# Mutating a nanobody against the toxin ParE1/3/4

The target, toxin ParE1/3/4 from Micrococcales: MSVRRVVTSASADEDILGAIDYYVLSGAIDAASGFIDALQDAKDLIAEFPAIGSSRFALETEILDLRDVGVKRFPFIIFYTDDADAVRIHRVLHNSRDLPVGLAGA

The starting nanobody: EVQLVESGGGLVQAGGSLRLSCAASGSSLRVFLTRWYRQAPGKQRELVASITSGGNTAYVDSVKGRFTISRDNAENTLYLQMNSLKPEDTAVYYCWDFRSLDDGSQYWGQGTQVTVSS

Modelled complex:
């Protein structure tokens, strides 16, 4: 079993930065740290098991290879594809504020 | 490989000031969040200050108004300005950052000693 290279899009980086800023500004000292740890865990999971994510948004978005995994204990979902060169994280979206608008019509 | 190197520690009298620096080497990857931590003898490591890539800051109550975290993006260097130092601030100070998920995500420095004499 090989671990896949994981890359993030510019949009995913902006999503992550926004979430971190939100937790820091809210004064939730441990929440930002927990979110970062949960992100790292989710990234490691899809690097090892790229097919583990749900395909529930693939048809709605018309992105047939789109998969998603949740960020444990946080209301965020990682959207990714298992591309030839890498597992590509496209978005990290809040599950009640950003969907489906964040998926560009999903 | 990313390395974080702290500097600027030393011995200072109570009421004095120090400026700690943390230089990153080996990578120019985006840094999402950086922090200073400290660990006094026999105690657990504790958060001191945080700064996001957007410039938003947070501090533990015991240092508010005395310490200022900042970052120089051109120099890729994190700073902690420590004023009105107290003996209670004596500790090894560590920098830490969180970087892009497409590499290793969290990095620690080796620490710099700050000693505040009464």

The site is mostly helical. It combines greasy target residues (Ile16, Leu17, Ile20, Val24, Leu25, Ile29, Ile36, Leu39) with polar ones (Asp13, Glu14, Asp21, Ser33, Gln40, Lys43), and includes a strand carrying Val6, Val7 and Thr8.

All structures and binding effects here come from computation, and none is an experimental finding. Numbering is sequential along each chain, without an antibody scheme. Mutations are always in the nanobody, and each trial is compared with the current lead, initially the starting design.

## 1. What do T52L and S100Y do?

Prediction: The pair is predicted to impair binding severely. In CDR2, Thr52 hydrogen-bonds to target Asp21 and rests against Val24, while CDR3's Ser100 only grazes target Asp13. Leucine cannot make that bond and tyrosine needs more room, but the mutant's pose is too uncertain to assign blame.

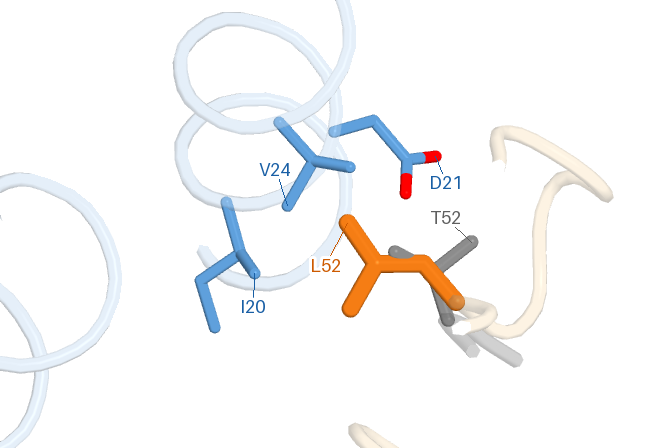
T52L near target Ile20, Asp21 and Val24, with the old side chain gray, the new one orange and target residues blue. Dashes in these pictures mark polar contacts in a single prediction; the text goes by what most predictions agree on, which may be fewer bonds.

## 2. How do G54N and D102S fare?

Prediction: Predicted affinity increases, making this the current lead. Where glycine hardly reached target Asp21, CDR2's Asn54 packs against it and adds a hydrogen bond. In CDR3, Ser102 gives up aspartate's contact with target Val7 and brushes Val6. The new bond could help, as could shedding a charge beside a greasy strand.

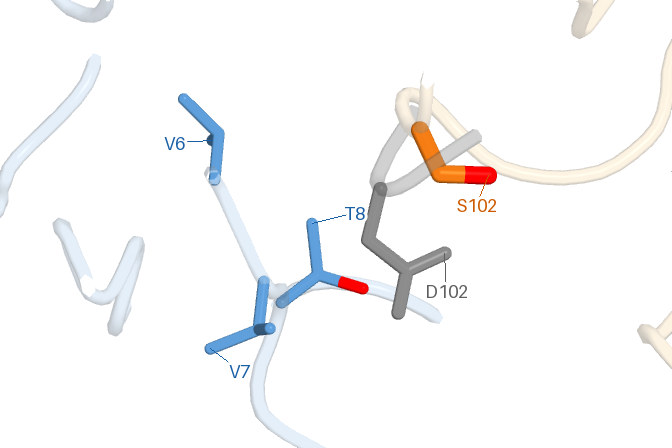
D102S beside target Val6, Val7 and Thr8.

## 3. What happens with F32Y and L33T?

Prediction: Predicted binding is about level, so the lead stands. In CDR1, Tyr32 keeps phenylalanine's contacts with target Asp13, Ile16 and Ile20 and adds a hydrogen bond to Asp13. Thr33 meets target Ile20, as leucine did. The binder's Ser102 gains bonds to target Thr8, but its Leu101 loses target Ile16, so gains and losses may cancel.

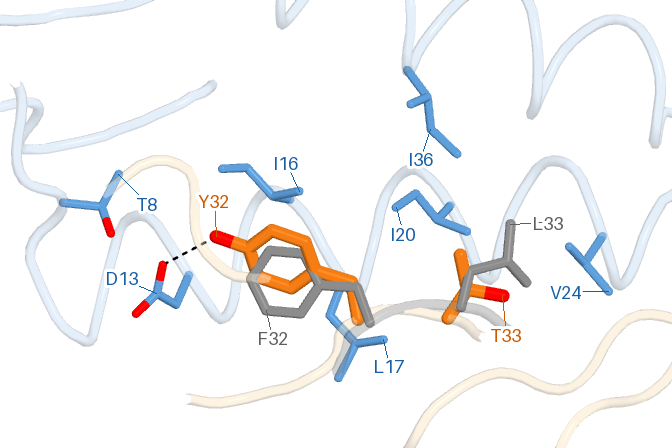
F32Y and L33T among target residues including Asp13, Ile16 and Ile20.

## 4. What is the effect of R35L and F98V?

Prediction: These mutations are predicted to destabilize the complex. Leu35 in CDR1 cannot make arginine's hydrogen bond to target Ser33. The pose shifts, and CDR3's Val98 meets target Asp13, Ile16 and Leu17 instead of Ile20 and Ile36. The larger phenylalanine may help hold the binder in place.

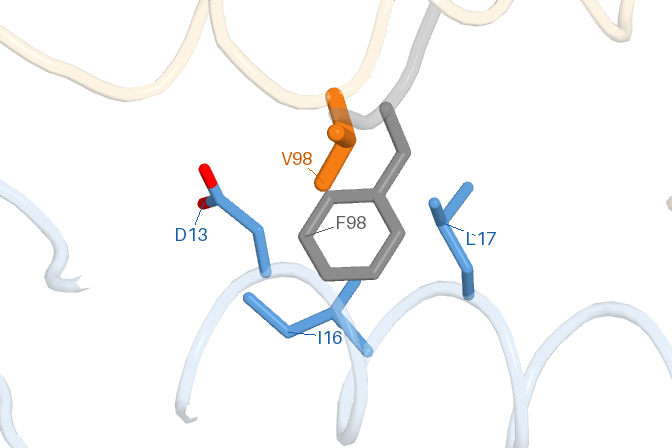
F98V near target Asp13, Ile16 and Leu17, with the old binder laid onto the new pose.

## 5. What about N56A and L101H?

Prediction: Predicted affinity decreases sharply. Ala56 in CDR2 still touches target Leu25 but loses asparagine's hydrogen bond to Asp21. CDR3's Leu101 nestles against target Thr8, Ile16, Leu39 and Lys43, whereas histidine only skims Val6 and Lys43. A polar ring probably suits this largely greasy spot poorly, though either loss could matter.

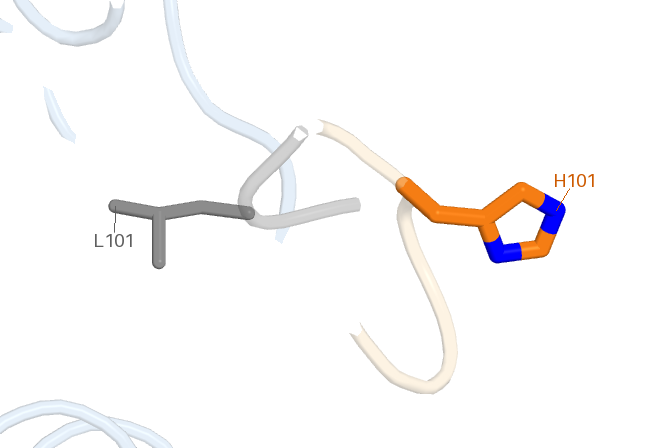
L101H, with the old binder laid onto the new pose and no target residue close enough to draw.

## 6. Where do F32L and T34S take the design?

Prediction: The pair is predicted to boost binding and becomes the current lead. Leu32 keeps only target Ile16 among phenylalanine's partners, and CDR1 position 34 has no lasting target contact before or after. Elsewhere, binder Ser53 reaches target Leu17 and binder Ser100 hydrogen-bonds to target Asp13. Smaller side chains may let the neighboring loops settle differently.

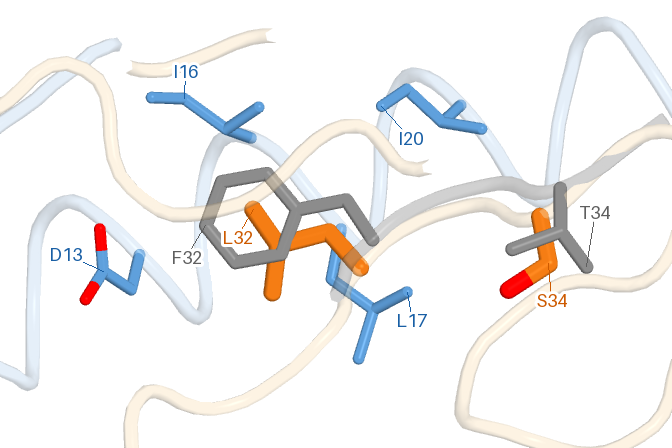
F32L and T34S with target Asp13, Ile16, Leu17 and Ile20.

## 7. What do N54G and S102D change?

Prediction: This reversal of trial 2 is predicted to diminish binding. Gly54 loses asparagine's hydrogen bond to target Asp21 and its packing against Asp21 and Leu17. Asp102 presses on target Val7, which serine only brushed. The result supports keeping Asn54 and Ser102 without separating their contributions.

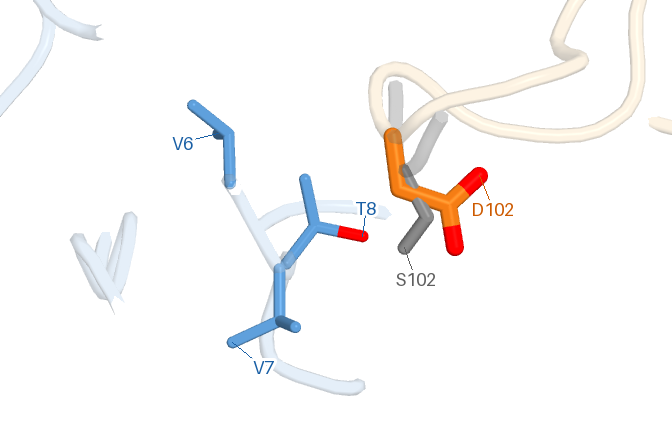
S102D beside target Val6, Val7 and Thr8.

## 8. How does the complex respond to N56Q and S102L?

Prediction: It is predicted to be strongly destabilized. Gln56 keeps target Leu25 but loses the hydrogen bond to Asp21, suggesting that the same amide on a longer arm is no substitute. Leu102 adds packing against target Val7, while binder Leu32 loses target Ile16.

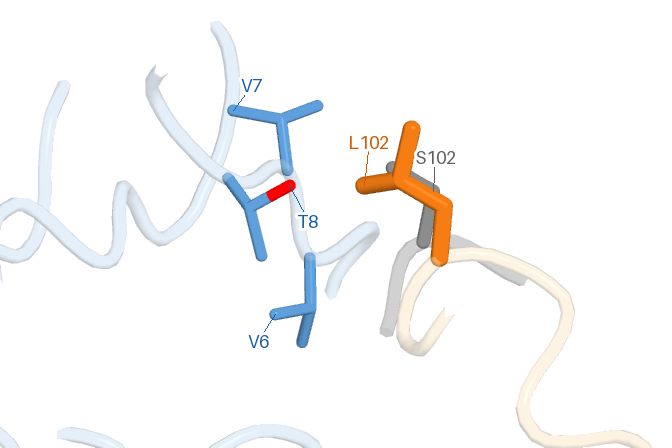
S102L next to target Val6, Val7 and Thr8.

## 9. What follows from L32V and D103N?

Prediction: Predicted affinity decreases. The shorter Val32 trades target Ile16 for Leu17, and binder Ser53 and Asn54 both lose that same Leu17. In CDR3, Asn103 drops aspartate's faint contact with target Lys43. Disturbed packing or the lost negative charge near lysine could be responsible.

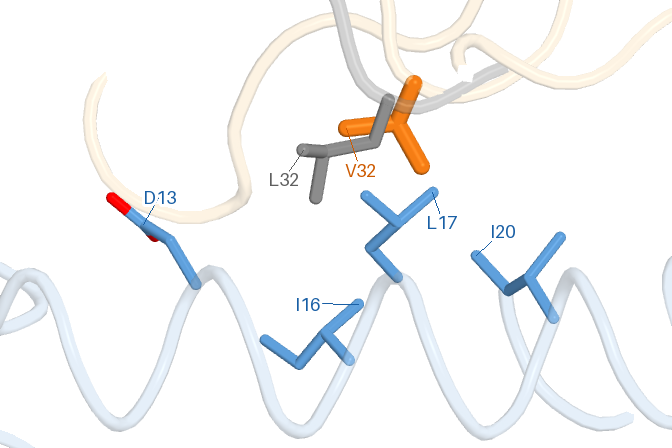
L32V with target Asp13, Ile16, Leu17 and Ile20.

## 10. How do R30L and T57F compare with the lead?

Prediction: Binding is predicted to stay much the same, and neither is kept. CDR1's Arg30 forms a salt bridge with target Glu14, whereas leucine finds no steady partner. CDR2's Phe57 merely grazes target Val24, like threonine. The salt bridge appears dispensable in this pairing.

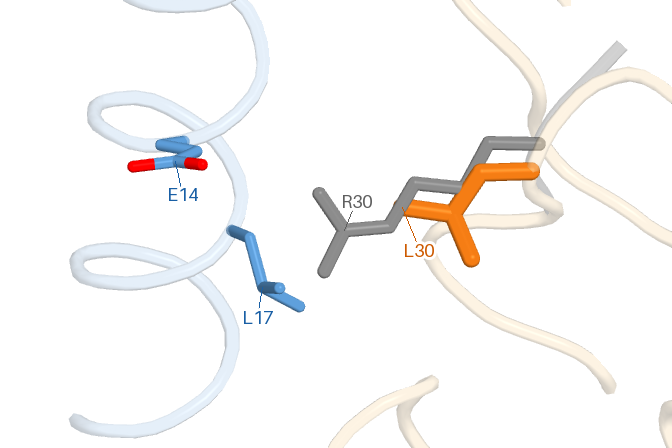
R30L near target Glu14 and Leu17.

## 11. What comes of S53V and N56W?

Prediction: A steep decrease in predicted affinity. Val53 in CDR2 touches target Leu17, as serine did. Trp56 lies against target Asp21 and Leu25 without asparagine's hydrogen bond, and binder Leu32 and Asn54 lose target Ile16 and Leu17, respectively. The added bulk may disrupt the fit.

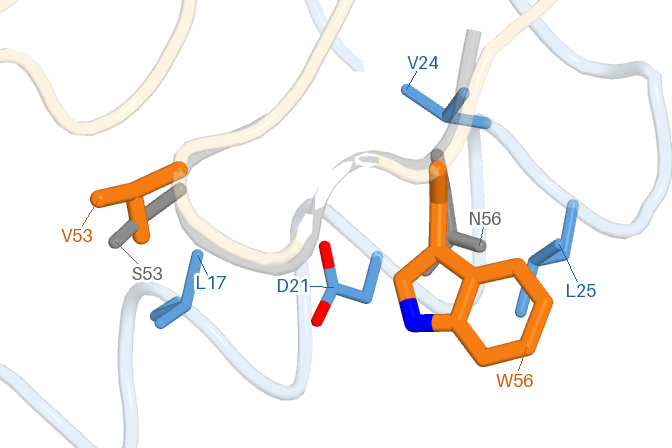
N56W and S53V with target Leu17, Asp21, Val24 and Leu25.

## 12. What happens with F98L and L101P?

Prediction: The pair is predicted to impair binding greatly. Leu98 retains target Ile36 but loses Ile20. Pro101 gains target Thr8 and a backbone hydrogen bond to Lys43, yet gives up Leu39 and Gln40. Binder Gln106 also loses target Gln40. Reduced coverage of the helices is a likely cause.

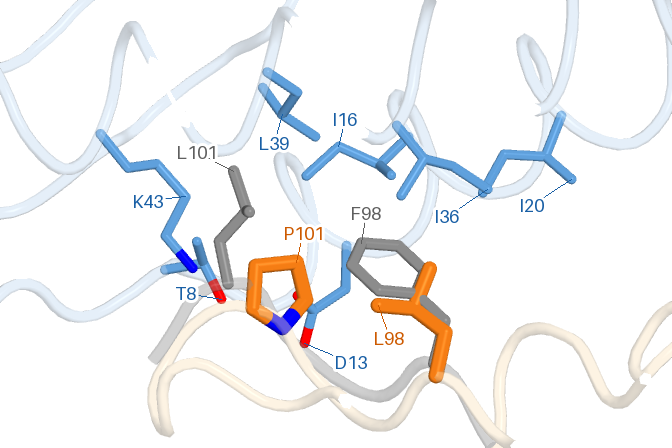
L101P and F98L among target residues including Ile20, Ile36, Leu39 and Lys43.

## 13. How do L32F and L33N fare?

Prediction: This design is far inferior by the score. Phe32 touches target Asp13 as well as Ile16, while binder Ser100 loses its bonds to target Thr8 and Asp13. Asn33 still meets target Ile20. Threonine was tolerated there in trial 3, but asparagine's more polar amide may be costly against a greasy partner.

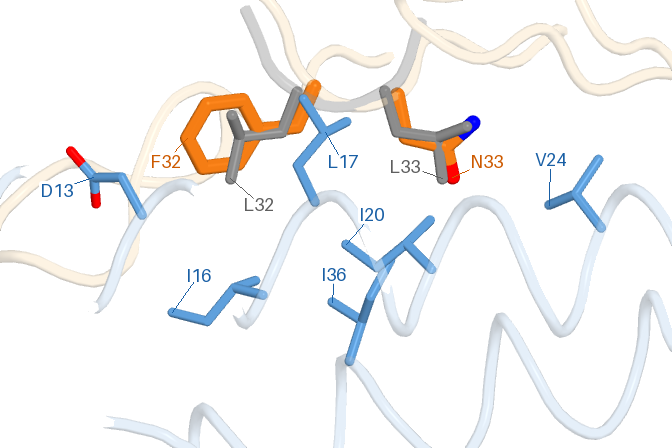
L32F and L33N among target residues including Asp13, Ile16 and Ile20.

## 14. What do T57V and D103F do?

Prediction: Predicted affinity holds roughly steady, and the lead stays. Val57 just brushes target Val24, as threonine does, and Phe103 loses the faint contact with target Lys43. Both positions seem peripheral, which hints that valine was the larger problem in trial 9.

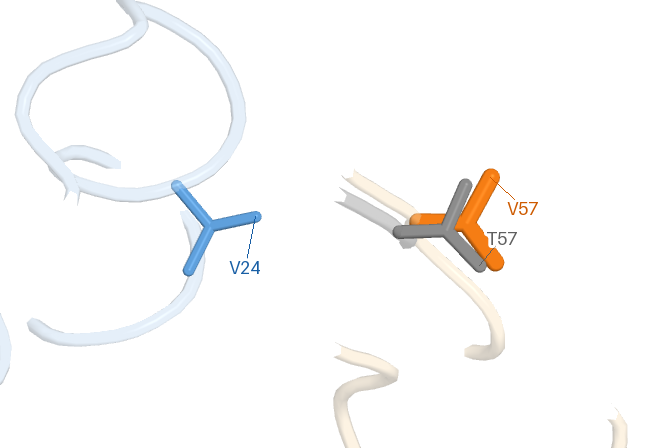
T57V beside target Val24.

## 15. What is the effect of R35I and N56R?

Prediction: Little changes in predicted binding, so neither is adopted. Ile35 loses the hydrogen bond to target Ser33. Arg56 loses the one to target Asp21 but lies along Asp21, Val24 and Leu25, while binder Leu33 gains target Ala32 and Ile36. Extra packing and a positive charge near aspartate may compensate.

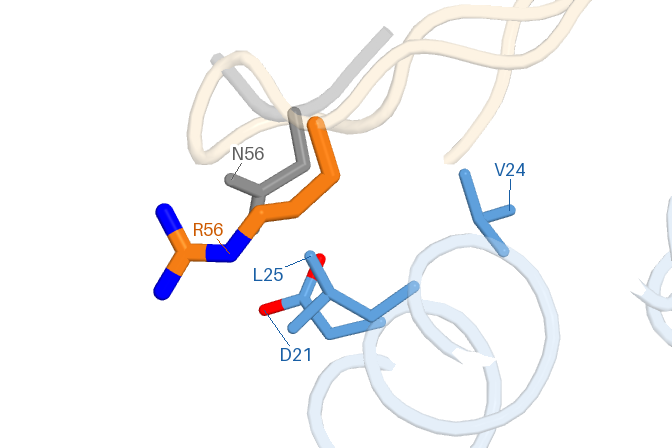
N56R with target Asp21, Val24 and Leu25.

## 16. What about S53G and S100G?

Prediction: The pair is predicted to improve binding and becomes the current lead. Gly53 keeps only a light touch on target Leu17, and Gly100 gives up serine's hydrogen bonds to target Thr8 and Asp13. These losses do not explain the gain, though glycine may let the loops adopt more comfortable shapes.

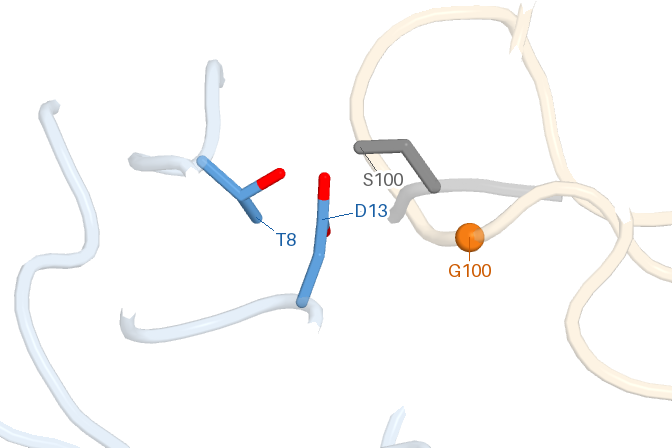
S100G near target Thr8 and Asp13.

## 17. How do L33V and G53N fare?

Prediction: They are predicted to diminish binding. Val33 keeps target Ile20. Asn53 packs against target Leu17, which glycine hardly reached, but binder Asn54 loses that contact and binder Ser105 loses its hydrogen bond to target Gln40. The new contact may come at the expense of existing ones.

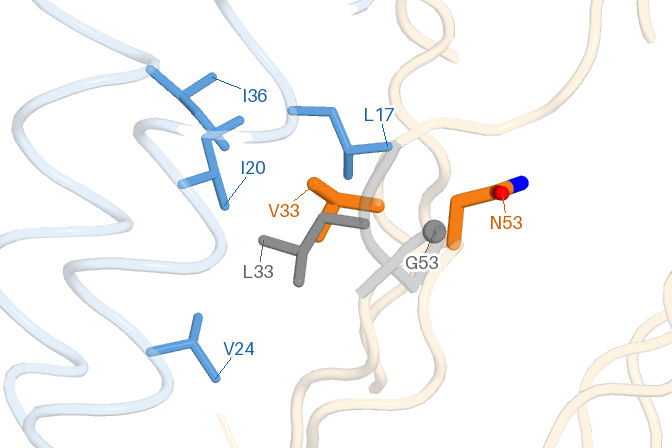
L33V and G53N with target Leu17, Ile20, Val24 and Ile36.

## What this target wants

The best design, from trial 16: EVQLVESGGGLVQAGGSLRLSCAASGSSLRVLLSRWYRQAPGKQRELVASITGNGNTAYVDSVKGRFTISRDNAENTLYLQMNSLKPEDTAVYYCWDFRGLSDGSQYWGQGTQVTVSS

It carries F32L, T34S, S53G, G54N, S100G and D102S. It is far superior to the start by the score, and its interface is modelled with confidence.

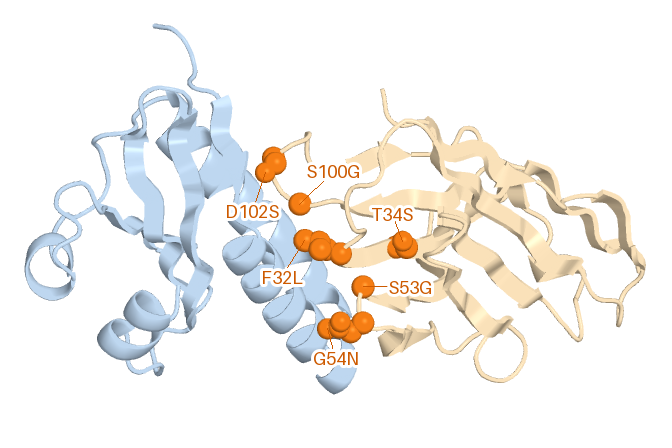
The final complex, with the target pale blue, the binder pale orange and side chains that differ from the start as orange spheres.

Because mutations came in pairs, preferences at single positions are inferences. The predictions favor a hydrophobic center: binder Leu32 on target Ile16, Leu33 on Ile20, Phe98 across Ile20 and Ile36, and Leu101 against Ile16, Leu39, Gln40 and Lys43. Around target Asp21, they favor compact hydrogen-bond donors, namely binder Thr52, Asn54 and Asn56. Arginine is the only tested replacement at 56 that holds level.

Small residues are favored elsewhere in the binder: glycine at 53 and 100, and serine at 102, which in this design hydrogen-bonds to target Thr8. Binder positions 30, 57 and 103 appear tolerant.

The predictions argue against shrinking Phe98, replacing Leu101 with histidine or proline, putting asparagine at 33, and losing the bonds to target Asp21 without compensation. Extra contacts alone do not reliably raise predicted affinity.